# Mutating a minibinder against a Rikenellaceae nucleoside phosphorylase domain

The starting design is a 73-residue helical minibinder that rests its first two helices, and the loop between them, on a nucleoside phosphorylase domain-containing protein from Rikenellaceae. All structures and binding effects here come from a prediction model, with no laboratory measurement behind them.

Target: MNPTLAILTATELEQRPLRASLDHLSSRFSLVWHVGGMGAGATAESVMRLVHNHRPAWLVQAGIAGTLSEEVEVTESVLVASDYQADLGAWRPETERFEPFTVAESAVVRCPYTSPLETSFRTVAARSVNCACSPLIPHGAAMVETMEGAAFFRACQNAGVPFLQLRTISNRVGEPRDQWRIPEALDQLSQDLYRLVTMLSDYPL

Starting binder: SRFNLTPEDAQYLHEIAMLALQMPPEIALRFLKSFAKEKGITMDDVYEIVPELFGMSFQEIVEKGEEFIRRNN

This is the structural model for those sequences.
Amino acid sequence: MNPTLAILTATELEQRPLRASLDHLSSRFSLVWHVGGMGAGATAESVMRLVHNHRPAWLVQAGIAGTLSEEVEVTESVLVASDYQADLGAWRPETERFEPFTVAESAVVRCPYTSPLETSFRTVAARSVNCACSPLIPHGAAMVETMEGAAFFRACQNAGVPFLQLRTISNRVGEPRDQWRIPEALDQLSQDLYRLVTMLSDYPL
Amino acid sequence: SRFNLTPEDAQYLHEIAMLALQMPPEIALRFLKSFAKEKGITMDDVYEIVPELFGMSFQEIVEKGEEFIRRNN
């Protein structure tokens, strides 16, 4: 029997081209697809549902992302090496600043599975927010921003399932929405997810 | 209706409509054309489906998106 590979996206928009692209890989994996919804809560629930129902050998999160870095370009795909919930914190009225609770090293979840793939994919630090493109959240070391990544990492880590997060950049954070390149990013995401899953067939677990 | 829409199809069309409210309509049209090709139907068929699902035409959705953008600029 082929191992189960579960693919999670936040939206049907993101998932639909991926299903078409990966049609030929069903001979290598038993593919399970789930659209989980945007944001941390929906994502954590989705991971636990997938683990409970399927016990997958791999959980792969796929989606678009915003870049916070001049080094990571629009339509480039990256693997996320670390993620954290950047907008968990408190507003400090006396200083008029957002003070995150999640700047400590212990708040960052790292993906140990990216290392063998670094010759094939750029790996980046990411941050996750439930409110995209907020000017109030410090960048830190993050090079990309998503809405689902930290919750995905935390839930997979707690479940003990191998996991990867693949993101294709649709926009620069802060860029007006009419400049976002969603169709182009989804085209690239479908190609790079195919490439990633092909490599997982031989991945040394 | 007569097009055998799945729940996933309806979710996809809903998400495309949300794009039309927030981005240039050409982006939403690209996704609608892709949907039509996938289902083996014409764009005329898609324009019939949209009002059945949403209670307004695609052009009405685009007009609401443009009004929202203008009001918030």

Binder helix 1 lies along target Thr11, Glu12, Leu13 and Arg16 and reaches target Arg177. The loop covers target Asp178, Trp180 and Ile182, while helix 2 meets target Ile182, Pro183, Glu184 and Leu186 and also touches target Leu13 and Arg16.

Each round mutates the baseline, meaning the best design so far, and is compared with it. Residues belong to the binder unless labelled as the target's.

## Round 1: L19V+P24L+F31L

Leu19 rests on target Leu13, Pro24 on target Asp178, and Phe31 on target Leu13, Ile182, Pro183 and Leu186. Computed binding goes down sharply, and the model cannot place the variant reliably. Two smaller side chains may underfill the hydrophobic patch, though losing the rigid proline could also matter.

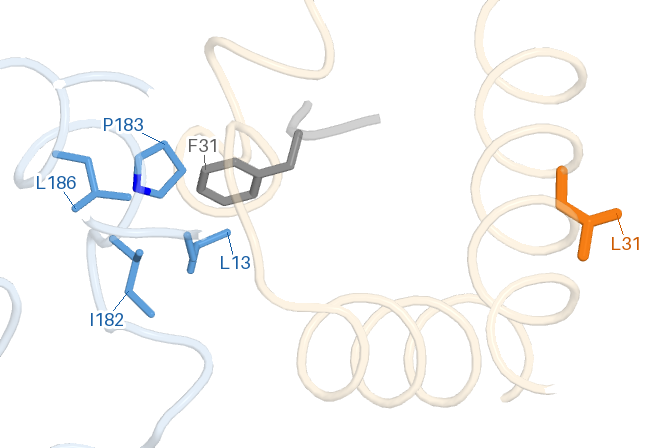
F31L laid onto the baseline pose by target Leu13, Ile182, Pro183 and Leu186, with the old side chain gray, the new one orange and target residues blue. Throughout, dashed lines are the polar contacts of just the one model drawn; the discussion ignores those that don't recur across predictions.

## Round 2: I16M+F35Y+K39R

Ile16 grazes target Leu13, Phe35 lies against target Arg16, and Lys39 has no lasting partner. The variant ranks far worse, with no dependable binding arrangement. The substitutions look conservative, and there are no new contacts to show which one does the harm.

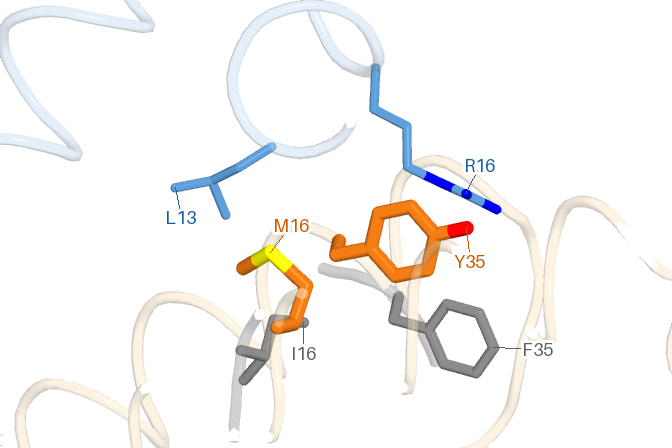
F35Y and I16M overlaid on the baseline pose, with target Leu13 and Arg16.

## Round 3: Y12R

Tyr12 in helix 1 lies across target Glu12, Leu13 and Arg16. With arginine there, the design is far inferior by the score and its placement becomes uncertain. The likely problem is losing a broad ring surface while bringing positive charge close to target Arg16.

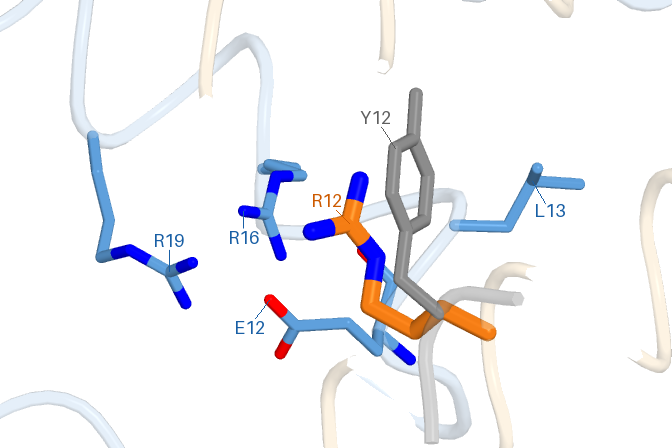
Y12R on the baseline pose, with target Glu12, Leu13, Arg16 and Arg19.

## Round 4: E8N+Y12I+K39W

Glu8 only brushes target Glu12 and Arg16, Tyr12 packs against both and against target Leu13, and Lys39 is free. The combination ranks much worse and yields no trustworthy complex. Isoleucine may be a poor stand-in for the flat ring, but its effect is not isolated.

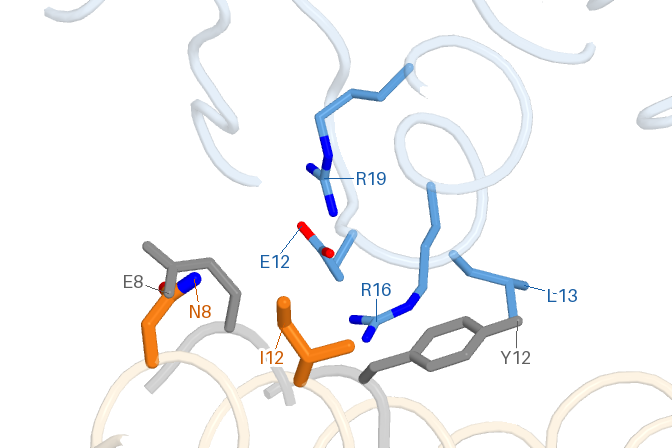
Y12I and E8N on the baseline pose, with target Glu12, Leu13, Arg16 and Arg19.

## Round 5: P24V+I27F+E38Q

Pro24 touches target Asp178, Ile27 sits on target Pro183, and Glu38 forms a salt bridge with target Arg16. Computed binding goes down steeply, leaving the pose in doubt. A looser loop, crowding by phenylalanine and the missing negative charge are all plausible causes.

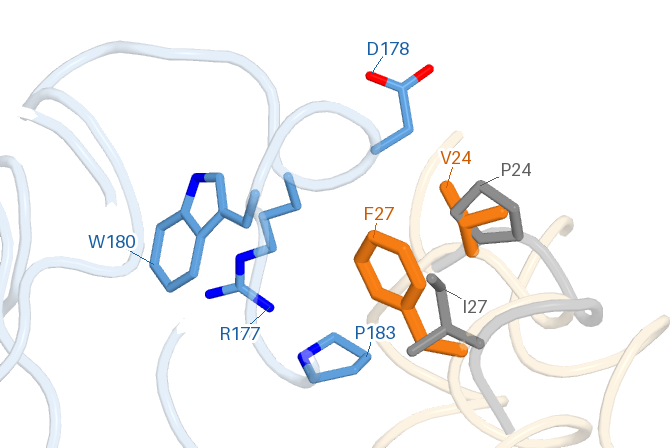
I27F and P24V near target Arg177, Asp178, Trp180 and Pro183.

## Round 6: E8W+Q22E+E38Q

Glu8 lightly touches target Glu12 and Arg16, Gln22 hydrogen-bonds to target Arg177, and Glu38 pairs with target Arg16. This variant ranks far worse.

Trp8 now packs against target Glu12 and Val35, and its backbone hydrogen-bonds to target Arg16. Glu22 gains a salt bridge to target Arg177. Gln38 keeps packing on target Arg16 but trades its salt bridge for a hydrogen bond, and Phe35 loses touch with that arginine. Weaker support there may outweigh the gains, so added contacts do not guarantee a better design.

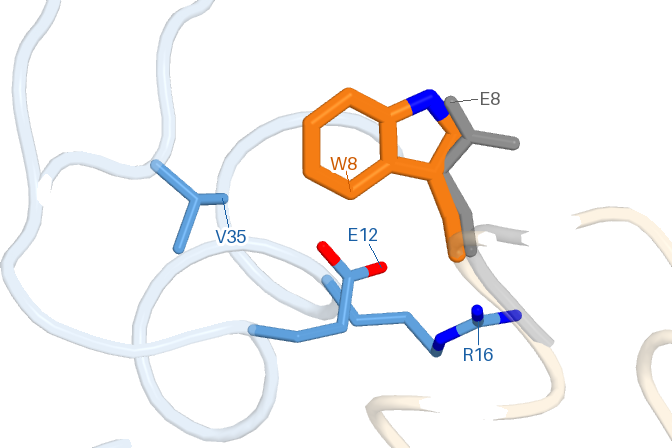
E8W with target Glu12, Arg16 and Val35.

## Round 7: Y12K

Lysine replaces the tyrosine that spans target Glu12, Leu13 and Arg16. By the score the result is far inferior, and the model finds no convincing placement. As with arginine, any attraction to target Glu12 apparently fails to make up for the ring.

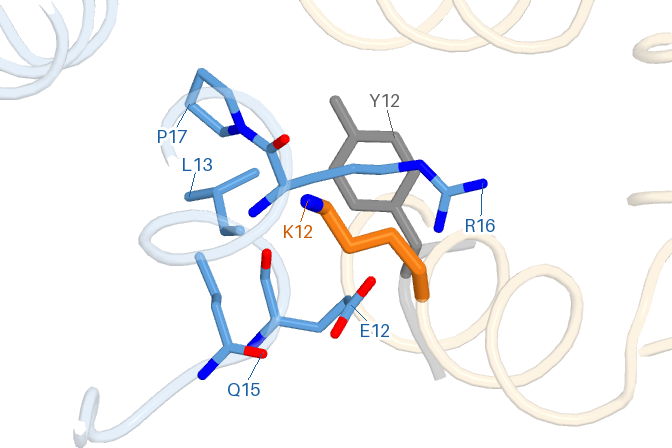
Y12K on the baseline pose, with target Glu12, Leu13, Gln15, Arg16 and Pro17.

## Round 8: E15D+Q22F+E38R

Glu15 packs against target Thr11 and Glu12 and hydrogen-bonds to the backbone of target Glu12 and Leu13. Gln22 and Glu38 engage target Arg177 and Arg16, respectively. Computed binding goes down heavily, with no reliable pose. Aspartate may be too short to reach that backbone, phenylalanine lacks glutamine's hydrogen-bonding group, and Arg38 would face a like charge.

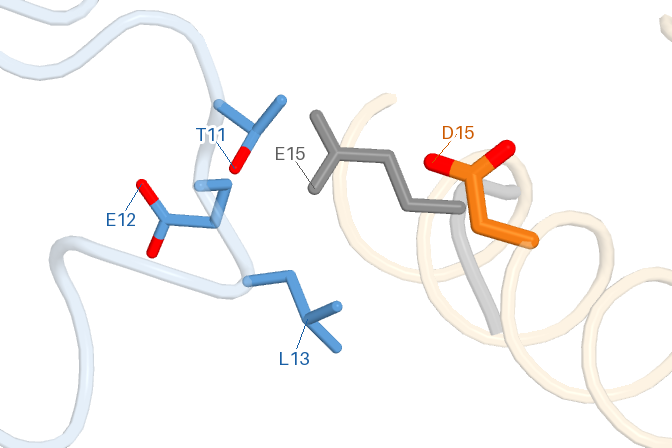
E15D on the baseline pose, with target Thr11, Glu12 and Leu13.

## Round 9: I16V

Ile16 makes only glancing contact with target Leu13. Shortening it leaves the ranking about level, so the baseline keeps isoleucine. Val16 grazes the same residue, suggesting that the extra carbon contributes little.

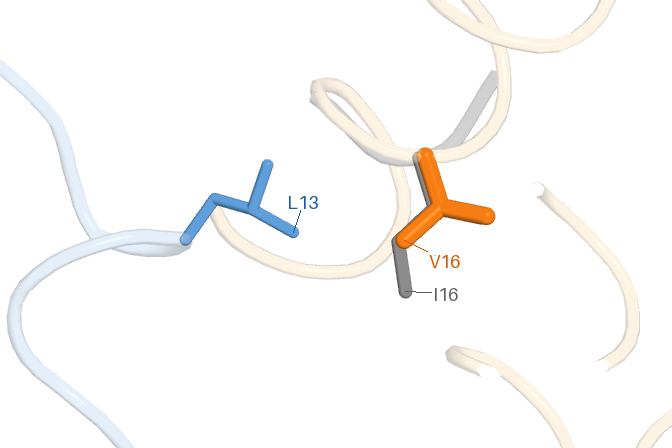
I16V beside target Leu13.

## Round 10: E8Y+E15Y+F31I

Glu8 sits at the fringe by target Glu12 and Arg16, Glu15 bonds to the backbone of target Glu12 and Leu13, and Phe31 covers the patch around target Ile182. The design ranks far worse and cannot be positioned with confidence. Disturbing both a polar anchor and the hydrophobic centre is probably too much.

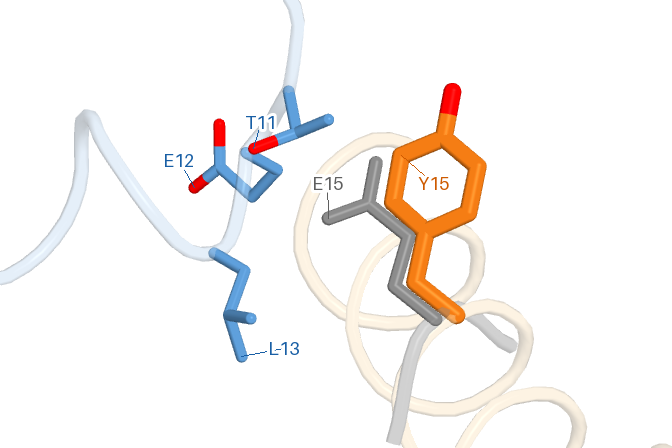
E15Y on the baseline pose, with target Thr11, Glu12 and Leu13.

## Round 11: F35D

Phe35 in helix 2 leans on target Arg16. Aspartate sends computed binding far down, and the pose is unresolved. An acid near arginine sounds attractive, but the ring may also support the binder's own helix packing, which a short, charged group would do poorly.

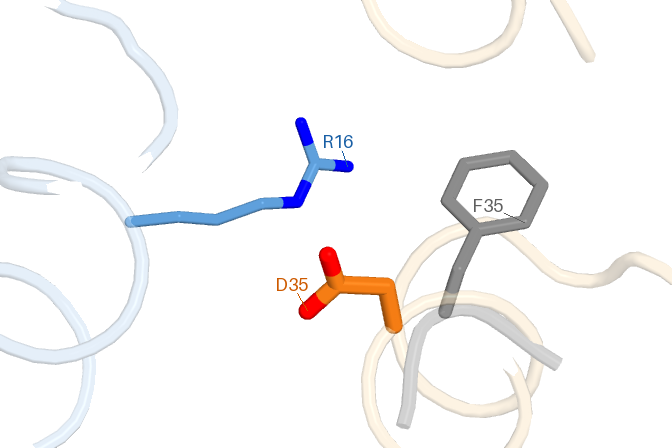
F35D on the baseline pose, with target Arg16.

## Round 12: E15Y+L19I+E38W

Glu15 holds the backbone of target Glu12 and Leu13, Leu19 packs against target Leu13, and Glu38 bridges to target Arg16. The variant is much inferior by the score, with an uncertain placement. Aromatics cannot reproduce the two carboxylates' interactions, a likely cost, although L19I may contribute.

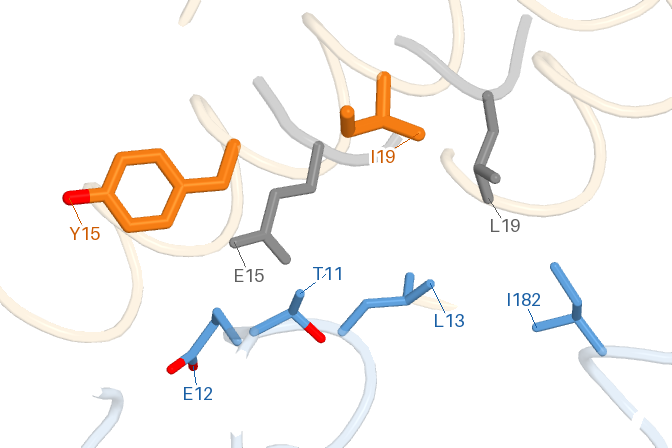
E15Y and L19I on the baseline pose, with target Thr11, Glu12, Leu13 and Ile182.

## Round 13: M23F

Met23, in the loop, lies against target Trp180 and Ile182. Phenylalanine ranks better, and this design becomes the baseline.

Phe23 keeps both contacts and adds packing against target Arg177, while Phe35 drops its contact with target Arg16. A broad, rigid ring probably fills this site better than flexible methionine, and can lie against both aromatic and arginine side chains.

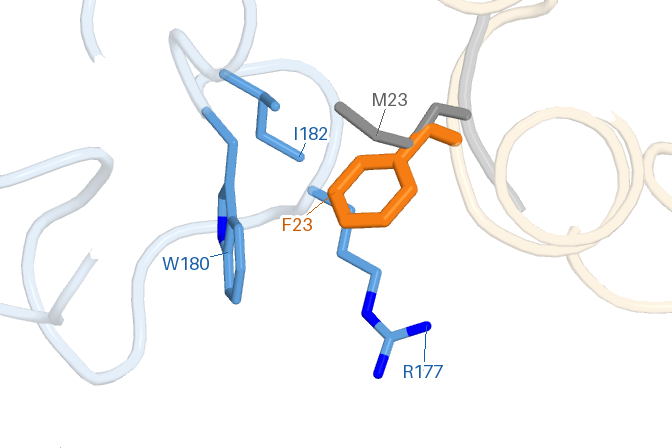
M23F with target Arg177, Trp180 and Ile182.

## Round 14: L19V+F23Y+R30Y

Leu19 contacts target Leu13, and Phe23 contacts target Arg177, Trp180 and Ile182. Arg30 packs against target Pro183 and pairs with target Glu184. Computed binding goes down.

Tyr23 retains the same partners, but Val19 scarcely reaches target Leu13 and Tyr30 keeps only target Pro183. Thinner packing and the lost salt bridge could explain the drop, despite a new hydrogen bond from the Glu8 backbone to target Arg16.

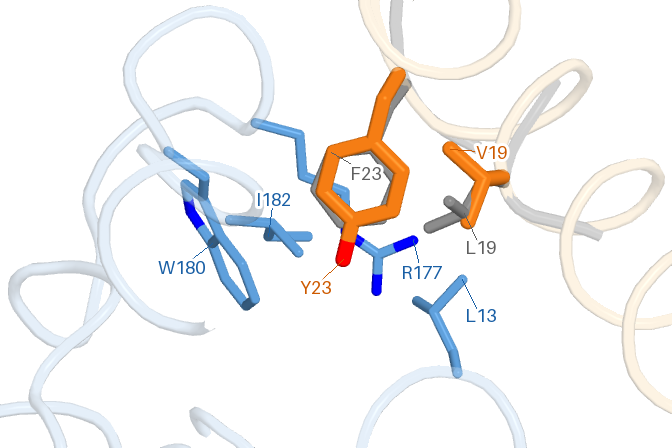
F23Y and L19V with target Leu13, Arg177, Trp180 and Ile182.

## Round 15: Q22W+P24R+R30F

Gln22 hydrogen-bonds to target Arg177, Pro24 rests on target Asp178, and Arg30 meets target Pro183 and Glu184. Together the mutations rank far worse.

Trp22 hardly touches target Arg177. Arg24 packs against target Asp178 and hydrogen-bonds to its backbone, while Phe30 stays on target Pro183 without the salt bridge. That new bond seemingly cannot offset two lost polar links and a more flexible loop.

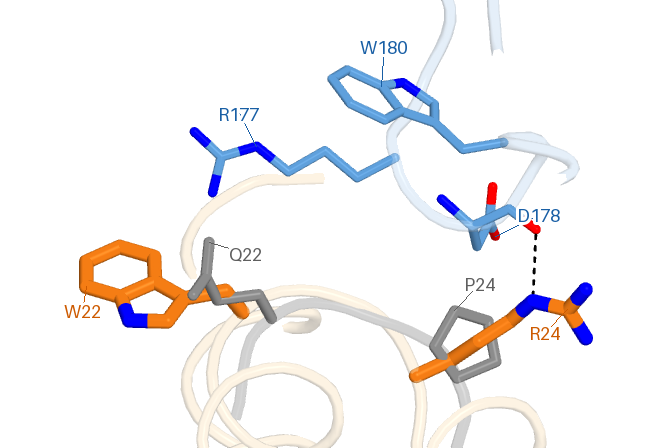
P24R and Q22W with target Arg177, Asp178 and Trp180.

## Round 16: L19Q

Leu19 makes a nonpolar contact with target Leu13. The glutamine version is far inferior by the score. Gln19 still packs there, and the Glu8 backbone gains a hydrogen bond to target Arg16. The likely penalty is chemical: a polar amide is costly to bury against leucine.

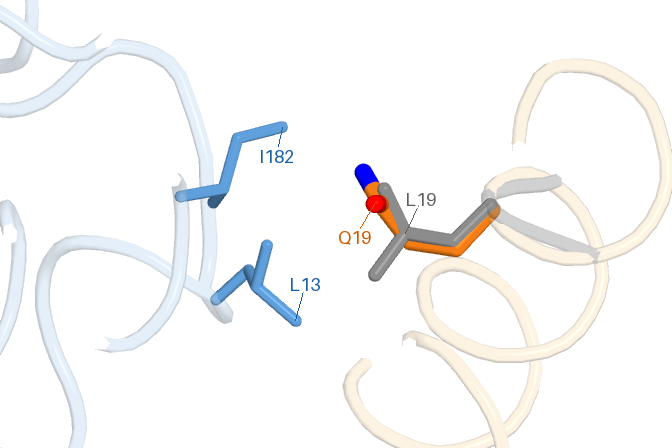
L19Q with target Leu13 and Ile182.

## Round 17: P25G

Pro25, at the start of helix 2, has no persistent target contact. With glycine, computed binding goes down. Gly25 makes no contact either, so the interface offers no direct explanation, but extra flexibility might unsettle the neighbouring loop.

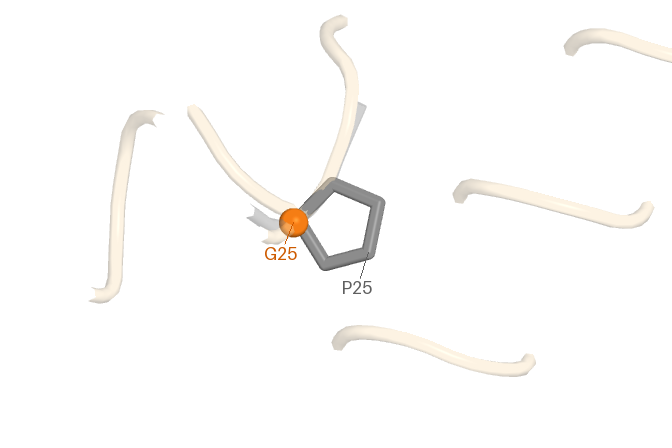
P25G, with no target residue near enough to draw.

## Round 18: P51A+G65P+R71K

Pro51 in helix 3, and Gly65 and Arg71 in helix 5, all lack steady contact with the target. The variant is superior by the score and becomes the baseline.

The new residues stay off the interface too. Elsewhere, Gln22 loses its hydrogen bond to target Arg177, and Lys39 comes close to the like-charged target Arg16. These contacts do not explain the gain. An indirect effect on the fold is possible, and no single mutation can be credited.

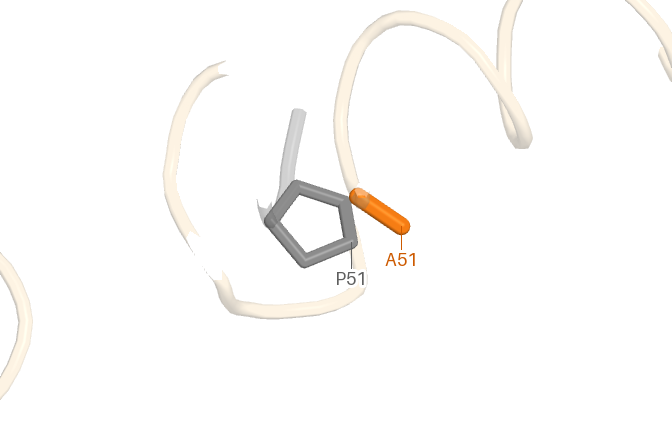
P51A, with no target residue near enough to draw.

## The best design and what the target wants

The best design carries M23F+P51A+G65P+R71K. It ranks far better than the start, and its predicted interface is confident.

Final binder: SRFNLTPEDAQYLHEIAMLALQFPPEIALRFLKSFAKEKGITMDDVYEIVAELFGMSFQEIVEKPEEFIRKNN

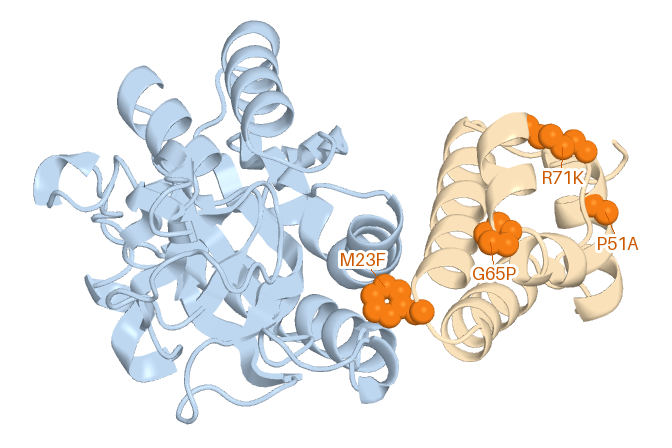
The whole final complex, with the target pale blue, the binder pale orange and side chains that differ from the start as orange spheres.

The predictions favor a hydrophobic centre: Leu19 on target Leu13, Phe23 against target Arg177, Trp180 and Ile182, and Tyr12 across target Glu12, Leu13 and Arg16. Single mutations support those choices. Phe31 covers target Leu13, Ile182, Pro183 and Leu186, with Pro24 on target Asp178 and Ile27 on target Pro183, though these three are only ever changed in combination.

Around that centre, the favored designs keep matched polar partners. Glu15 bonds to the backbone of target Glu12 and Leu13, Asp9 and Glu38 pair with target Arg16, and Arg30 pairs with target Glu184. The evidence here comes from contacts and combined mutations, and Asp9 is untested.

The predictions argue against lysine or arginine at binder position 12, glutamine at 19, aspartate at 35 and glycine at 25. Position 16 tolerates valine, and the Gln22 hydrogen bond appears dispensable. Above all, they favor filling the nonpolar surface closely while keeping the charge pairs around it.